Interviewer: We start with a nanobody against tRNA pseudouridine synthase A from Anaeromyxobacter, each chain numbered sequentially.

Target: MERRSYALRLAYDGGRFRGFQRQPGLPTVQQALEEALERLGVRAQLHVAARTDAGVHALAQVVSFSARAALDPAALRRGLNEGLPEGILVLDAARVGPSFHARGSAASRTYVYLVGAPPPEGLRPYAWTLPDARAFPELAEVPPLDAAAMREALGAAVGEHDFVGFARPGEQRGTVRTLLRAEVVEAGWAPLVAVVLEGKGFLRAMVRNLVGTAVAVGLGRAPPDVIRTLLATRGRYRGVRAPGWGLTLAAVRYPDGAWPSPAAPPDPAASR

Starting design: EVQLVESGGGLVQAGGSLRLSCVASGITFGRKFSAWYRQPPGNERDWVATIFGSLTSYADSVKGRFTVSRDNAKNTLYLQMNSLEPEDTATYYCWDQKGRIWGQGTLVTVSS

The two are predicted to dock like this:
């Protein structure tokens, strides 16, 4: 049978998993998805748009694979969701072109990080609550986060830079990446700050290190120019890495025609 | 034991707006994924929007026009639909991962 390519859009509660990538003896999103596919008679190598660390959530992760079976995307989505454990949901499935690759075809990834003084109870699993005595042991009370200072500090990271100082040690590939935008948004209805980072691709730990540095700036615990300085000197970040549970992969964007619309007409304004 | 009840559908002119509600009993929204799906006449159910905590994601066909939200005090999930098009005509369903259940649906008809 001819090989055919498929893509899945999925959401997951990262708190139930030790990351996306399969690890021996640990619950991972990849393992759960592979086991659900095997129950449907599909054995395939999975490609993922963004490998997420332990505890990191996703609203719009993308996975692709090839199989020698003619799979109906609607039935695939339903069948996967019947076999997946709590905390993972396949939102959409599609047949894609043979050159589509979830990682290689993606134009960008957008992460959202939630951090703030005691969030509403329903948000606590998805936000970094301050004060955090492990990260900032000298803070007894929650100072207001200075969102403007965070925004200014993160603005230095927009563009193409060598992010080696924000990467996990031992990175084997090149460390130059492009950050397309960085936003810091105060929620008007909650004491939360959202850090929004969109980039063409990210190094391991890069988002969490950038956020941790920006939060330190916002708390007055790091110089306002620390991110600019680390990028200019290729200095290693030595501060707090933001915890994974505050981070959500919110979007993966693909060029026109790379992800066909399943049942609705394409929206010319949303894709490109 | 777990029940989802959609309401707020109806007939609306193209360009108009509607707000759908989904009231839950037997579960509390906000702990698991919840979603809106729609079933156009004669077609399969299509994903529309997902909410997880306060984070949301949308199908490309509805981005910028539809907004999903939740009211914890009322245990209610909402779908605000603006700039409606005839192609949005469908029966709309809410879904919750915990019970893996659907509501009965609410019909939205968009006339040109």
């Amino acid at each position: 049978m001819e090989r055919r390519s498929y893509a899945l859009r999925l959401a997951y509660d990262g708190g139930r998993f030790r990351g996306f990538q399969r690890q021996p003896g640990l619950p991972t999103v990849q393992q759960a998805l592979e086991e659900a596919l095997e129950r449907l008679g599909v054995r395939a190598q999975l490609h993922v748009a963004a490998r997420t660390d332990a505890g990191v959530h996703a609203l719009a992760q993308v996975v692709s694979f090839s199989a020698r079976a003619a799979l109906d995307p609607a039935a695939l989505r339903r069948g996967l969701n019947e076999g997946l454990p709590e905390g993972i949901l396949v939102l959409d499935a599609a047949r894609v072109g043979p050159s589509f690759h979830a990682r290689g075809s993606a134009a960008s990834r957008t992460y959202v990080y939630l951090v703030g003084a005691p969030p509403p109870e329903g948000l606590r699993p998805y936000a970094w609550t301050l004060p955090d005595a492990r990260a900032f042991p000298e803070l007894a009370e929650v100072p207001p986060l200075d969102a403007a200072a965070m925004r200014e500090a993160l603005g230095a990271a927009v563009g193409e830079h060598d992010f080696v100082g924000f990467a996990r040690p031992g990175e084997q590939r090149g460390t130059v990446r492009t950050l397309l935008r960085a936003e810091v948004v105060e929620a008007g209805w909650a004491p939360l700050v959202a850090v929004v980072l969109e980039g063409k691709g990210f190094l391991r730990a890069m988002v969490r290190n950038l956020v941790g540095t920006a939060v330190a700036v916002g708390l007055g615990r790091a110089p306002p120019d620390v991110i600019r300085t680390l990028l200019a000197t290729r200095g290693r970040y030595r501060g707090v890495r933001a915890p994974g549970w505050g981070l959500t992969l919110a979007a993966v964007r693909y060029p026109d025609g790379a992800w066909p619309s399943p049942a609705a007409p394409p929206d010319p304004a949303a894709s490109r | 034991e777990v029940q989802l009840v959609e309401s707020g559908g109806g007939l609306v002119q193209a360009g108009g707006s509607l707000r759908l509600s989904c009231v839950a009993s037997g579960i509390t929204f906000g702990r698991k994924f919840s979603a809106w799906y729609r079933q156009p006449p004669g077609n399969e159910r299509d994903w529309v929007a997902t909410i997880f905590g306060s984070l949301t994601s949308y199908a490309d066909s509805v981005k910028g026009r539809f907004t999903v939200s939740r009211d914890n005090a009322k245990n209610t999930l909402y779908l605000q639909m603006n700039s409606l098009e005839p192609e949005d005509t469908a029966t709309y369903y809410c879904w919750d991962q915990k019970g893996r259940i659907w509501g009965q649906g609410t019909l939205v008809t968009v006339s040109s």

How does it sit?

Designer: The binder's Phe33, Trp47, Thr50 and Trp95 cover a strand surface that includes the target's Ala11, Leu89 and Leu91. CDR2 lies against the target's His57, Leu59 and Tyr126, and framework Glu44 forms a salt bridge with the target's Arg78. Every structure and binding effect here is computed, not measured.

Interviewer: The binder's Ser54, in CDR2, touches the target's Leu123. Does Ser54Val undermine what the design already does well?

Designer: No, it is predicted to build on it, and the variant becomes the parent. Valine reaches the target's Trp189 as well as Leu123. A nonpolar side chain probably suits those neighbours better than a hydroxyl.

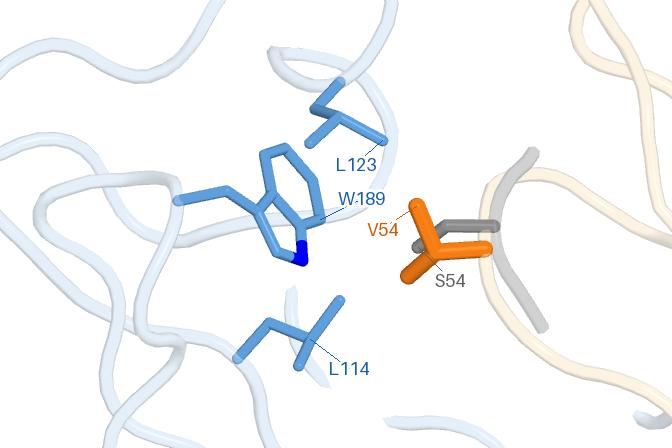
Ser54Val near the target's Leu114, Leu123 and Trp189, with the old side chain gray, the new one orange and target residues blue. Here and below, any dashes link polar atoms that lie close in one sampled model; the text goes by what most predictions agree on, which may be fewer bonds.

Interviewer: The binder's Lys32 sits near the target's like-charged Arg16, and Leu55 rests against the target's Leu59 and Thr248. Is binding preserved, improved or reduced following Lys32Trp + Leu55Trp?

Designer: Sharply reduced, in the prediction. No reliable binding arrangement emerges. The bulky rings may not fit, but neither can be blamed separately.

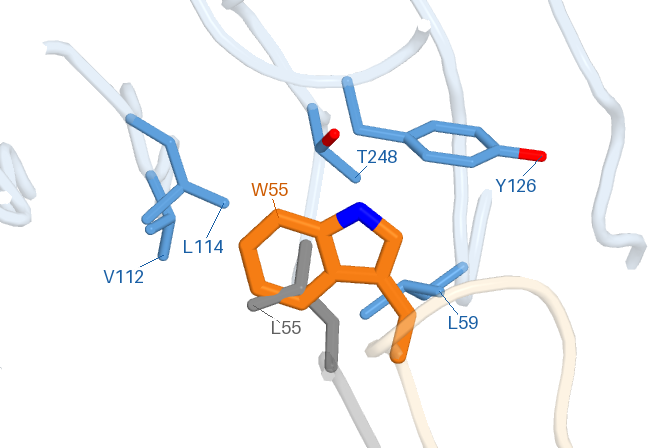
Leu55Trp with the target's Leu59, Val112, Leu114, Tyr126 and Thr248.

Interviewer: The parent's Val54 contacts the target's Leu123 and Trp189. Would Val54Leu make the binder better?

Designer: Probably not; predicted binding looks about the same, so valine stays. Leucine also reaches the target's Leu114, but valine may already supply the useful nonpolar contact.

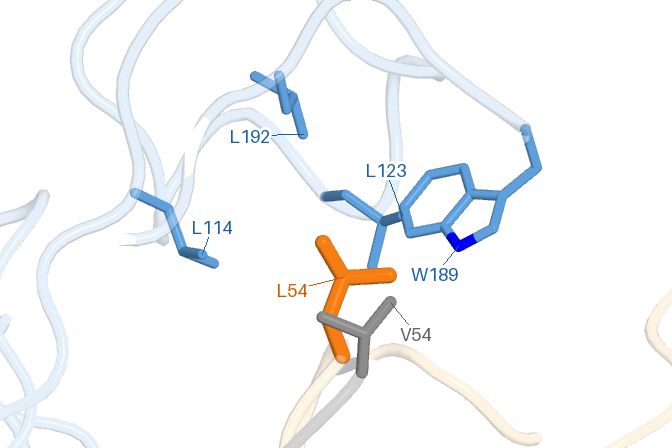
Val54Leu with the target's Leu114, Leu123, Trp189 and Leu192.

Interviewer: The binder's Leu55 meets the target's Leu59 and Thr248, while Ser57 grazes the target's Leu59 and Leu91. Up, down or flat after Leu55Asp + Ser57Tyr?

Designer: Predicted binding is far down, and the model cannot place the binder with confidence. Burying a charge could be costly, though the tyrosine might also crowd the interface.

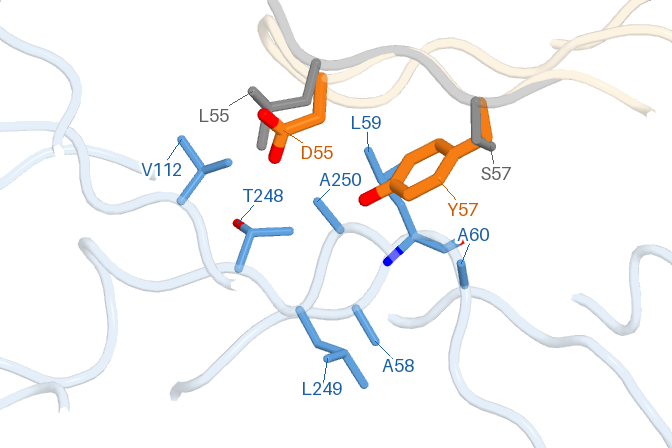
Leu55Asp + Ser57Tyr laid onto the parent's pose, near the target's Leu59, Val112 and Thr248.

Interviewer: In CDR1, Arg31 lies against the target's Tyr126 and hydrogen-bonds to it through backbone. In CDR3, Gln97 skims the target's Glu86, Gly87 and Ile88. What is the expected effect of Arg31Asn + Gln97Asn?

Designer: It is expected to enhance binding, and both mutations carry forward. Asn31 hydrogen-bonds to the backbone of the target's Gly122 and touches Leu123, while Asn97 still makes only glancing contact. The binder's Tyr37 gains a hydrogen bond to the target's Leu91 backbone. These bonds may help, but the credit belongs to the pair.

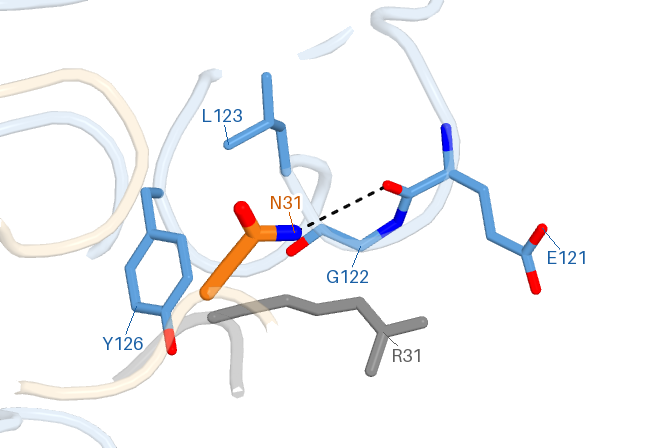
Arg31Asn with the target's Glu121, Gly122, Leu123 and Tyr126.

Interviewer: Phe33, in CDR1, covers the target's Ala11, Tyr12, Asp13 and Gly87. Does Phe33Ile undermine the parent's fit?

Designer: No, modelled binding improves, making this the parent. Isoleucine contacts the target's Ala11, Tyr12 and Leu89. The binder's Asn97 now hydrogen-bonds to the target's Gly87 and Ile88 backbone, and Asn31 meets the target's Tyr126. The smaller, branched side chain plausibly lets its neighbours settle closer.

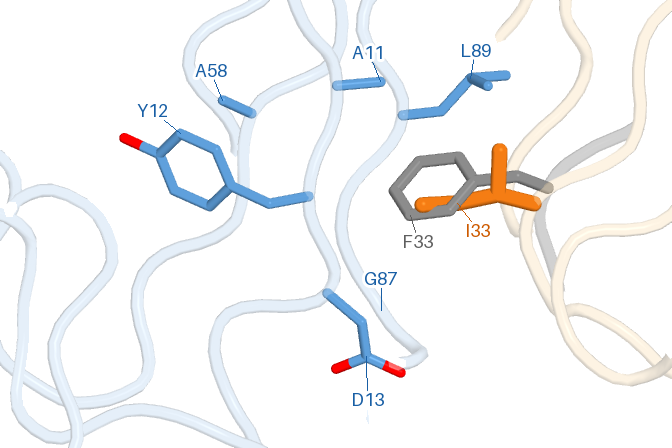
Phe33Ile with the target's Ala11, Tyr12, Asp13, Gly87 and Leu89.

Interviewer: The binder's Ser34 has no stable contact with the target. Is binding preserved, improved or reduced following Ser34Val?

Designer: Reduced, the prediction says, so serine stays. Valine makes no stable contact either, and the binder's Lys32 no longer neighbours the target's Arg16. The contacts don't explain the loss.

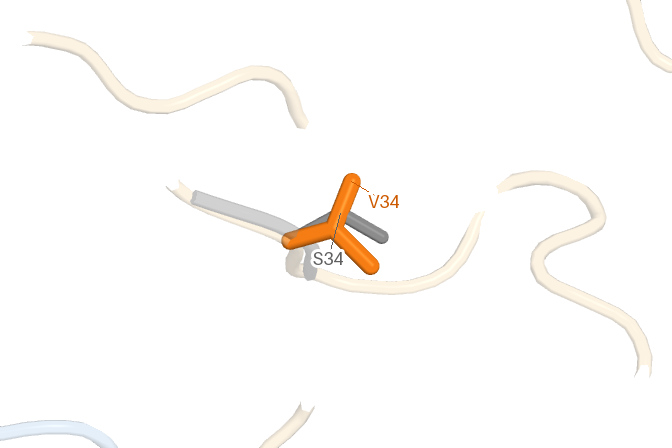
Ser34Val, with no target residue close enough to be drawn.

Interviewer: The parent's Ile33 touches the target's Ala11, Tyr12 and Leu89, and Leu55 now sits against the target's Val112 and Thr248. Would Ile33Phe + Leu55Phe make the binder better?

Designer: Probably not; the prediction is far worse. Phe33 adds the target's Gly87 and Ile88, and Phe55 trades the target's Val112 for Leu59, Leu114 and Tyr126. But the binder's Asn97 loses its hydrogen bonds, and Asn31 leaves the target's Tyr126. That reverses the gains seen with Ile33, though Phe55 may add to the cost.

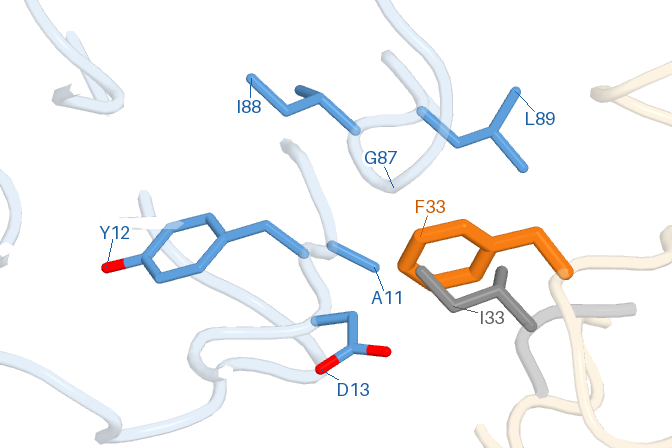
Ile33Phe with the target's Ala11, Tyr12, Gly87, Ile88 and Leu89.

Interviewer: The binder's Leu55 contacts the target's Val112 and Thr248, and Ser57 contacts the target's Leu59. Up, down or flat after Leu55Gly + Ser57Asn?

Designer: Steeply down, as computed. Asn57 keeps the target's Leu59, but Gly55 only brushes it, and the binder's Val54 shifts from the target's Trp189 to Leu114. Removing leucine's side chain may leave a gap, although the pair clouds the cause.

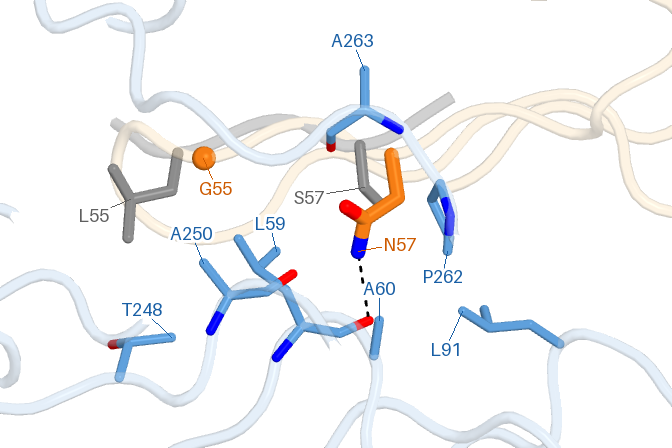
Leu55Gly + Ser57Asn near the target's Leu59, Leu91 and Thr248.

Interviewer: What is the expected effect of Leu55Asn alone, given leucine's contact with the target's Val112 and Thr248?

Designer: It is expected to diminish binding greatly. Asparagine loses both contacts and touches the target's Leu59 instead. It is close to leucine in size, so polarity is the likely trouble here.

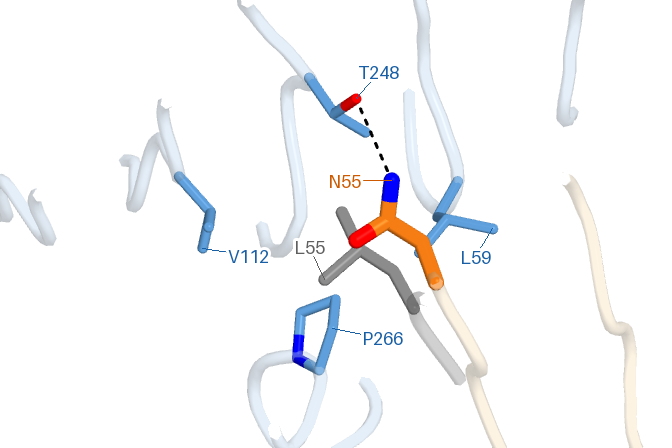
Leu55Asn with the target's Leu59, Val112, Thr248 and Pro266.

Interviewer: Gly53, in CDR2, hardly reaches the target's Leu123 and Tyr126. Arg100, in CDR3, hydrogen-bonds to the target's Asn81 and Leu84 backbone. Does Gly53Met + Arg100Lys undermine the parent?

Designer: No, it is predicted to build on it, and both mutations are kept. Methionine nestles against the target's His57, Leu123, Tyr126 and Thr248, lysine retains arginine's hydrogen bonds, and the binder's Val54 gains the target's Leu114. Filling empty space is a plausible explanation, but neither mutation appears alone.

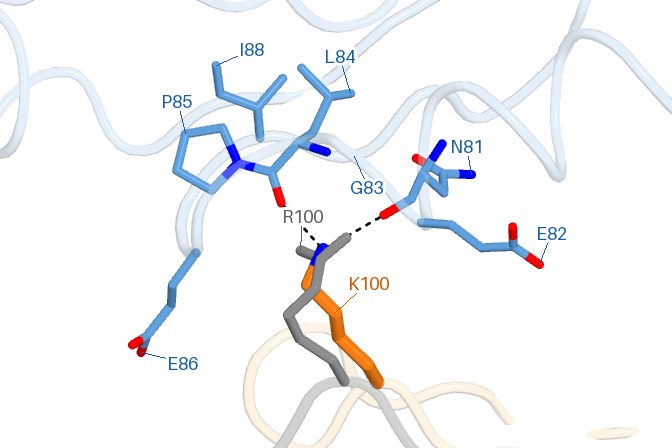
Arg100Lys with the target's Asn81, Leu84, Glu86 and Ile88.

Interviewer: The binder's Ile33 rests on the target's Ala11, Tyr12 and Leu89. Is binding preserved, improved or reduced following Ile33Met?

Designer: Reduced in the model, so isoleucine stays. Methionine touches the same residues, but the binder's Thr50 loses the target's Leu59. Together with the phenylalanine result, this suggests that a compact, branched shape matters here.

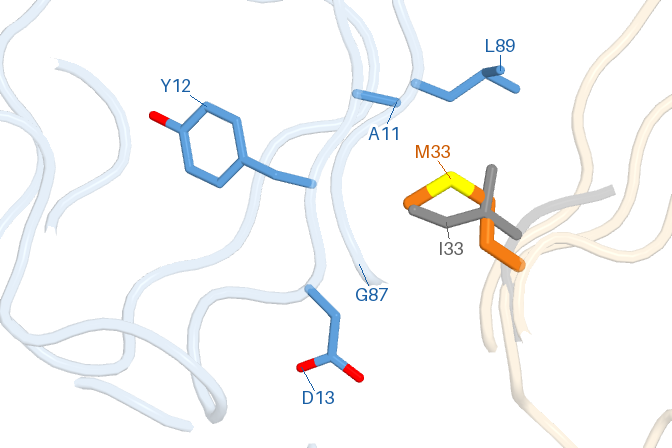
Ile33Met with the target's Ala11, Tyr12, Gly87 and Leu89.

Interviewer: The binder's Thr50 touches the target's Leu59 and Leu91, and Leu55 the target's Val112 and Thr248. Would Thr50Phe + Leu55Tyr make the binder better?

Designer: Probably not; predicted binding is much weaker, and the pose shifts. Phe50 meets the target's Ala11, Leu89 and Leu91, and Tyr55 the target's Leu59 and Pro266. The binder's Asp46 gains a salt bridge with the target's Arg77, but Ile33 loses the target's Ala11 and Leu89. The rings may push the binder out of place.

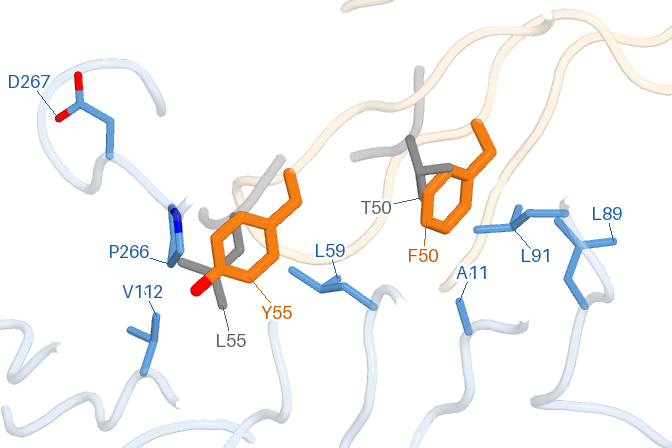
Thr50Phe + Leu55Tyr near the target's Ala11, Leu59, Leu89, Leu91 and Pro266.

Interviewer: The binder's Phe52 lies against the target's Tyr12, Asp13, His57 and Tyr126, and Leu55 against the target's Val112 and Thr248. Up, down or flat after Phe52Leu + Leu55Thr?

Designer: Far down, by the prediction. Leu52 trades the target's Tyr12 and Asp13 for Leu59, and the binder's Met53 loses the target's Thr248. Thr55 keeps leucine's partners and adds the target's Leu59. Either smaller side chain might fill its space less well.

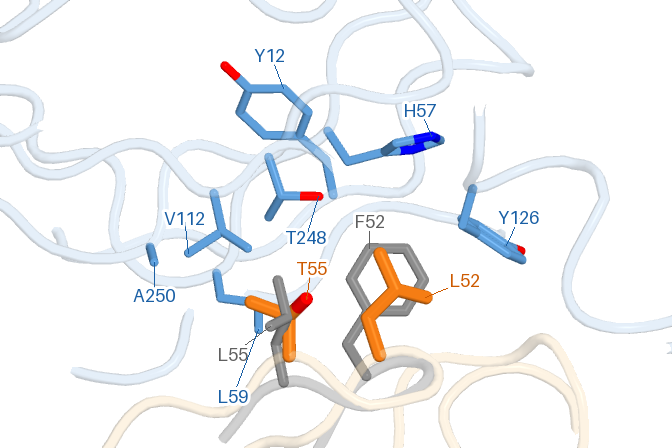
Phe52Leu + Leu55Thr near the target's Tyr12, His57, Val112, Tyr126 and Thr248.

Interviewer: What is the expected effect of Leu55Ser, again at the contact with the target's Val112 and Thr248?

Designer: A large drop in binding is expected. Serine only grazes the target's Leu59 and Val112, and is probably too small and polar to replace leucine.

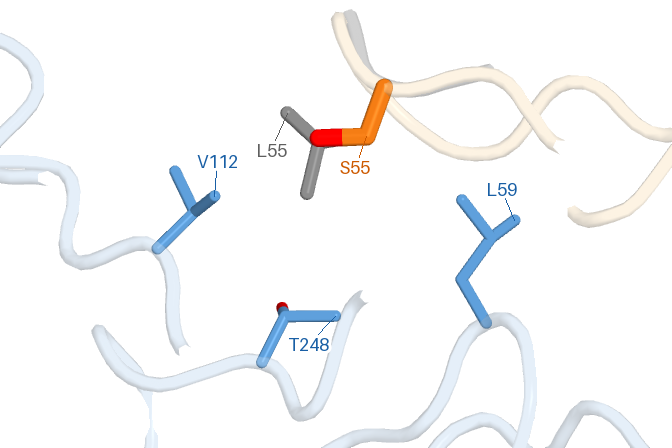
Leu55Ser with the target's Leu59, Val112 and Thr248.

Interviewer: Which design comes out best?

Designer: The one carrying Arg31Asn + Phe33Ile + Gly53Met + Ser54Val + Gln97Asn + Arg100Lys. It is predicted to bind far better than the start, with a confidently modelled interface.

Final design: EVQLVESGGGLVQAGGSLRLSCVASGITFGNKISAWYRQPPGNERDWVATIFMVLTSYADSVKGRFTVSRDNAKNTLYLQMNSLEPEDTATYYCWDNKGKIWGQGTLVTVSS

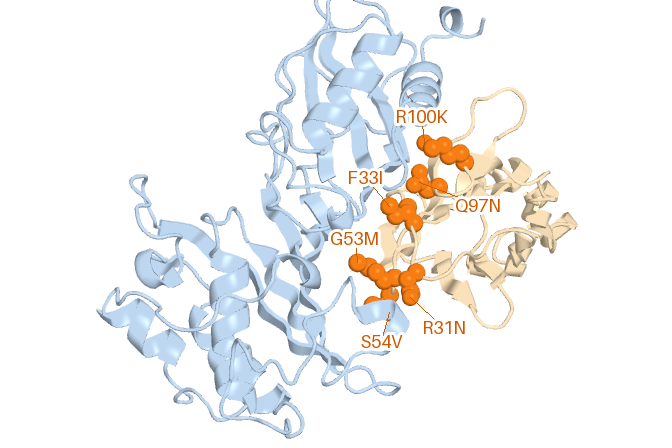
The whole final complex, with the target pale blue, the binder pale orange and side chains that differ from the start as orange spheres.

Interviewer: What does this target want from a binder?

Designer: The predictions favor a closely fitted nonpolar core. That means binder Ile33 against the target's Ala11, Tyr12 and Leu89, valine or leucine at binder position 54 against the target's Leu123 and Trp189, and binder Leu55 against the target's Val112 and Thr248. Phe52 and Met53 extend the binder's core, though their separate contributions are unknown.

Around it, they favor polar side chains that reach target backbone, as the binder's Asn31, Tyr37, Asn97 and Lys100 do, with Glu44 keeping its salt bridge to the target's Arg78. They argue against phenylalanine or methionine at binder position 33, valine at 34 and, above all, replacing Leu55. Asparagine and serine each cost heavily there, and every paired variant that changes it is also predicted to be far worse.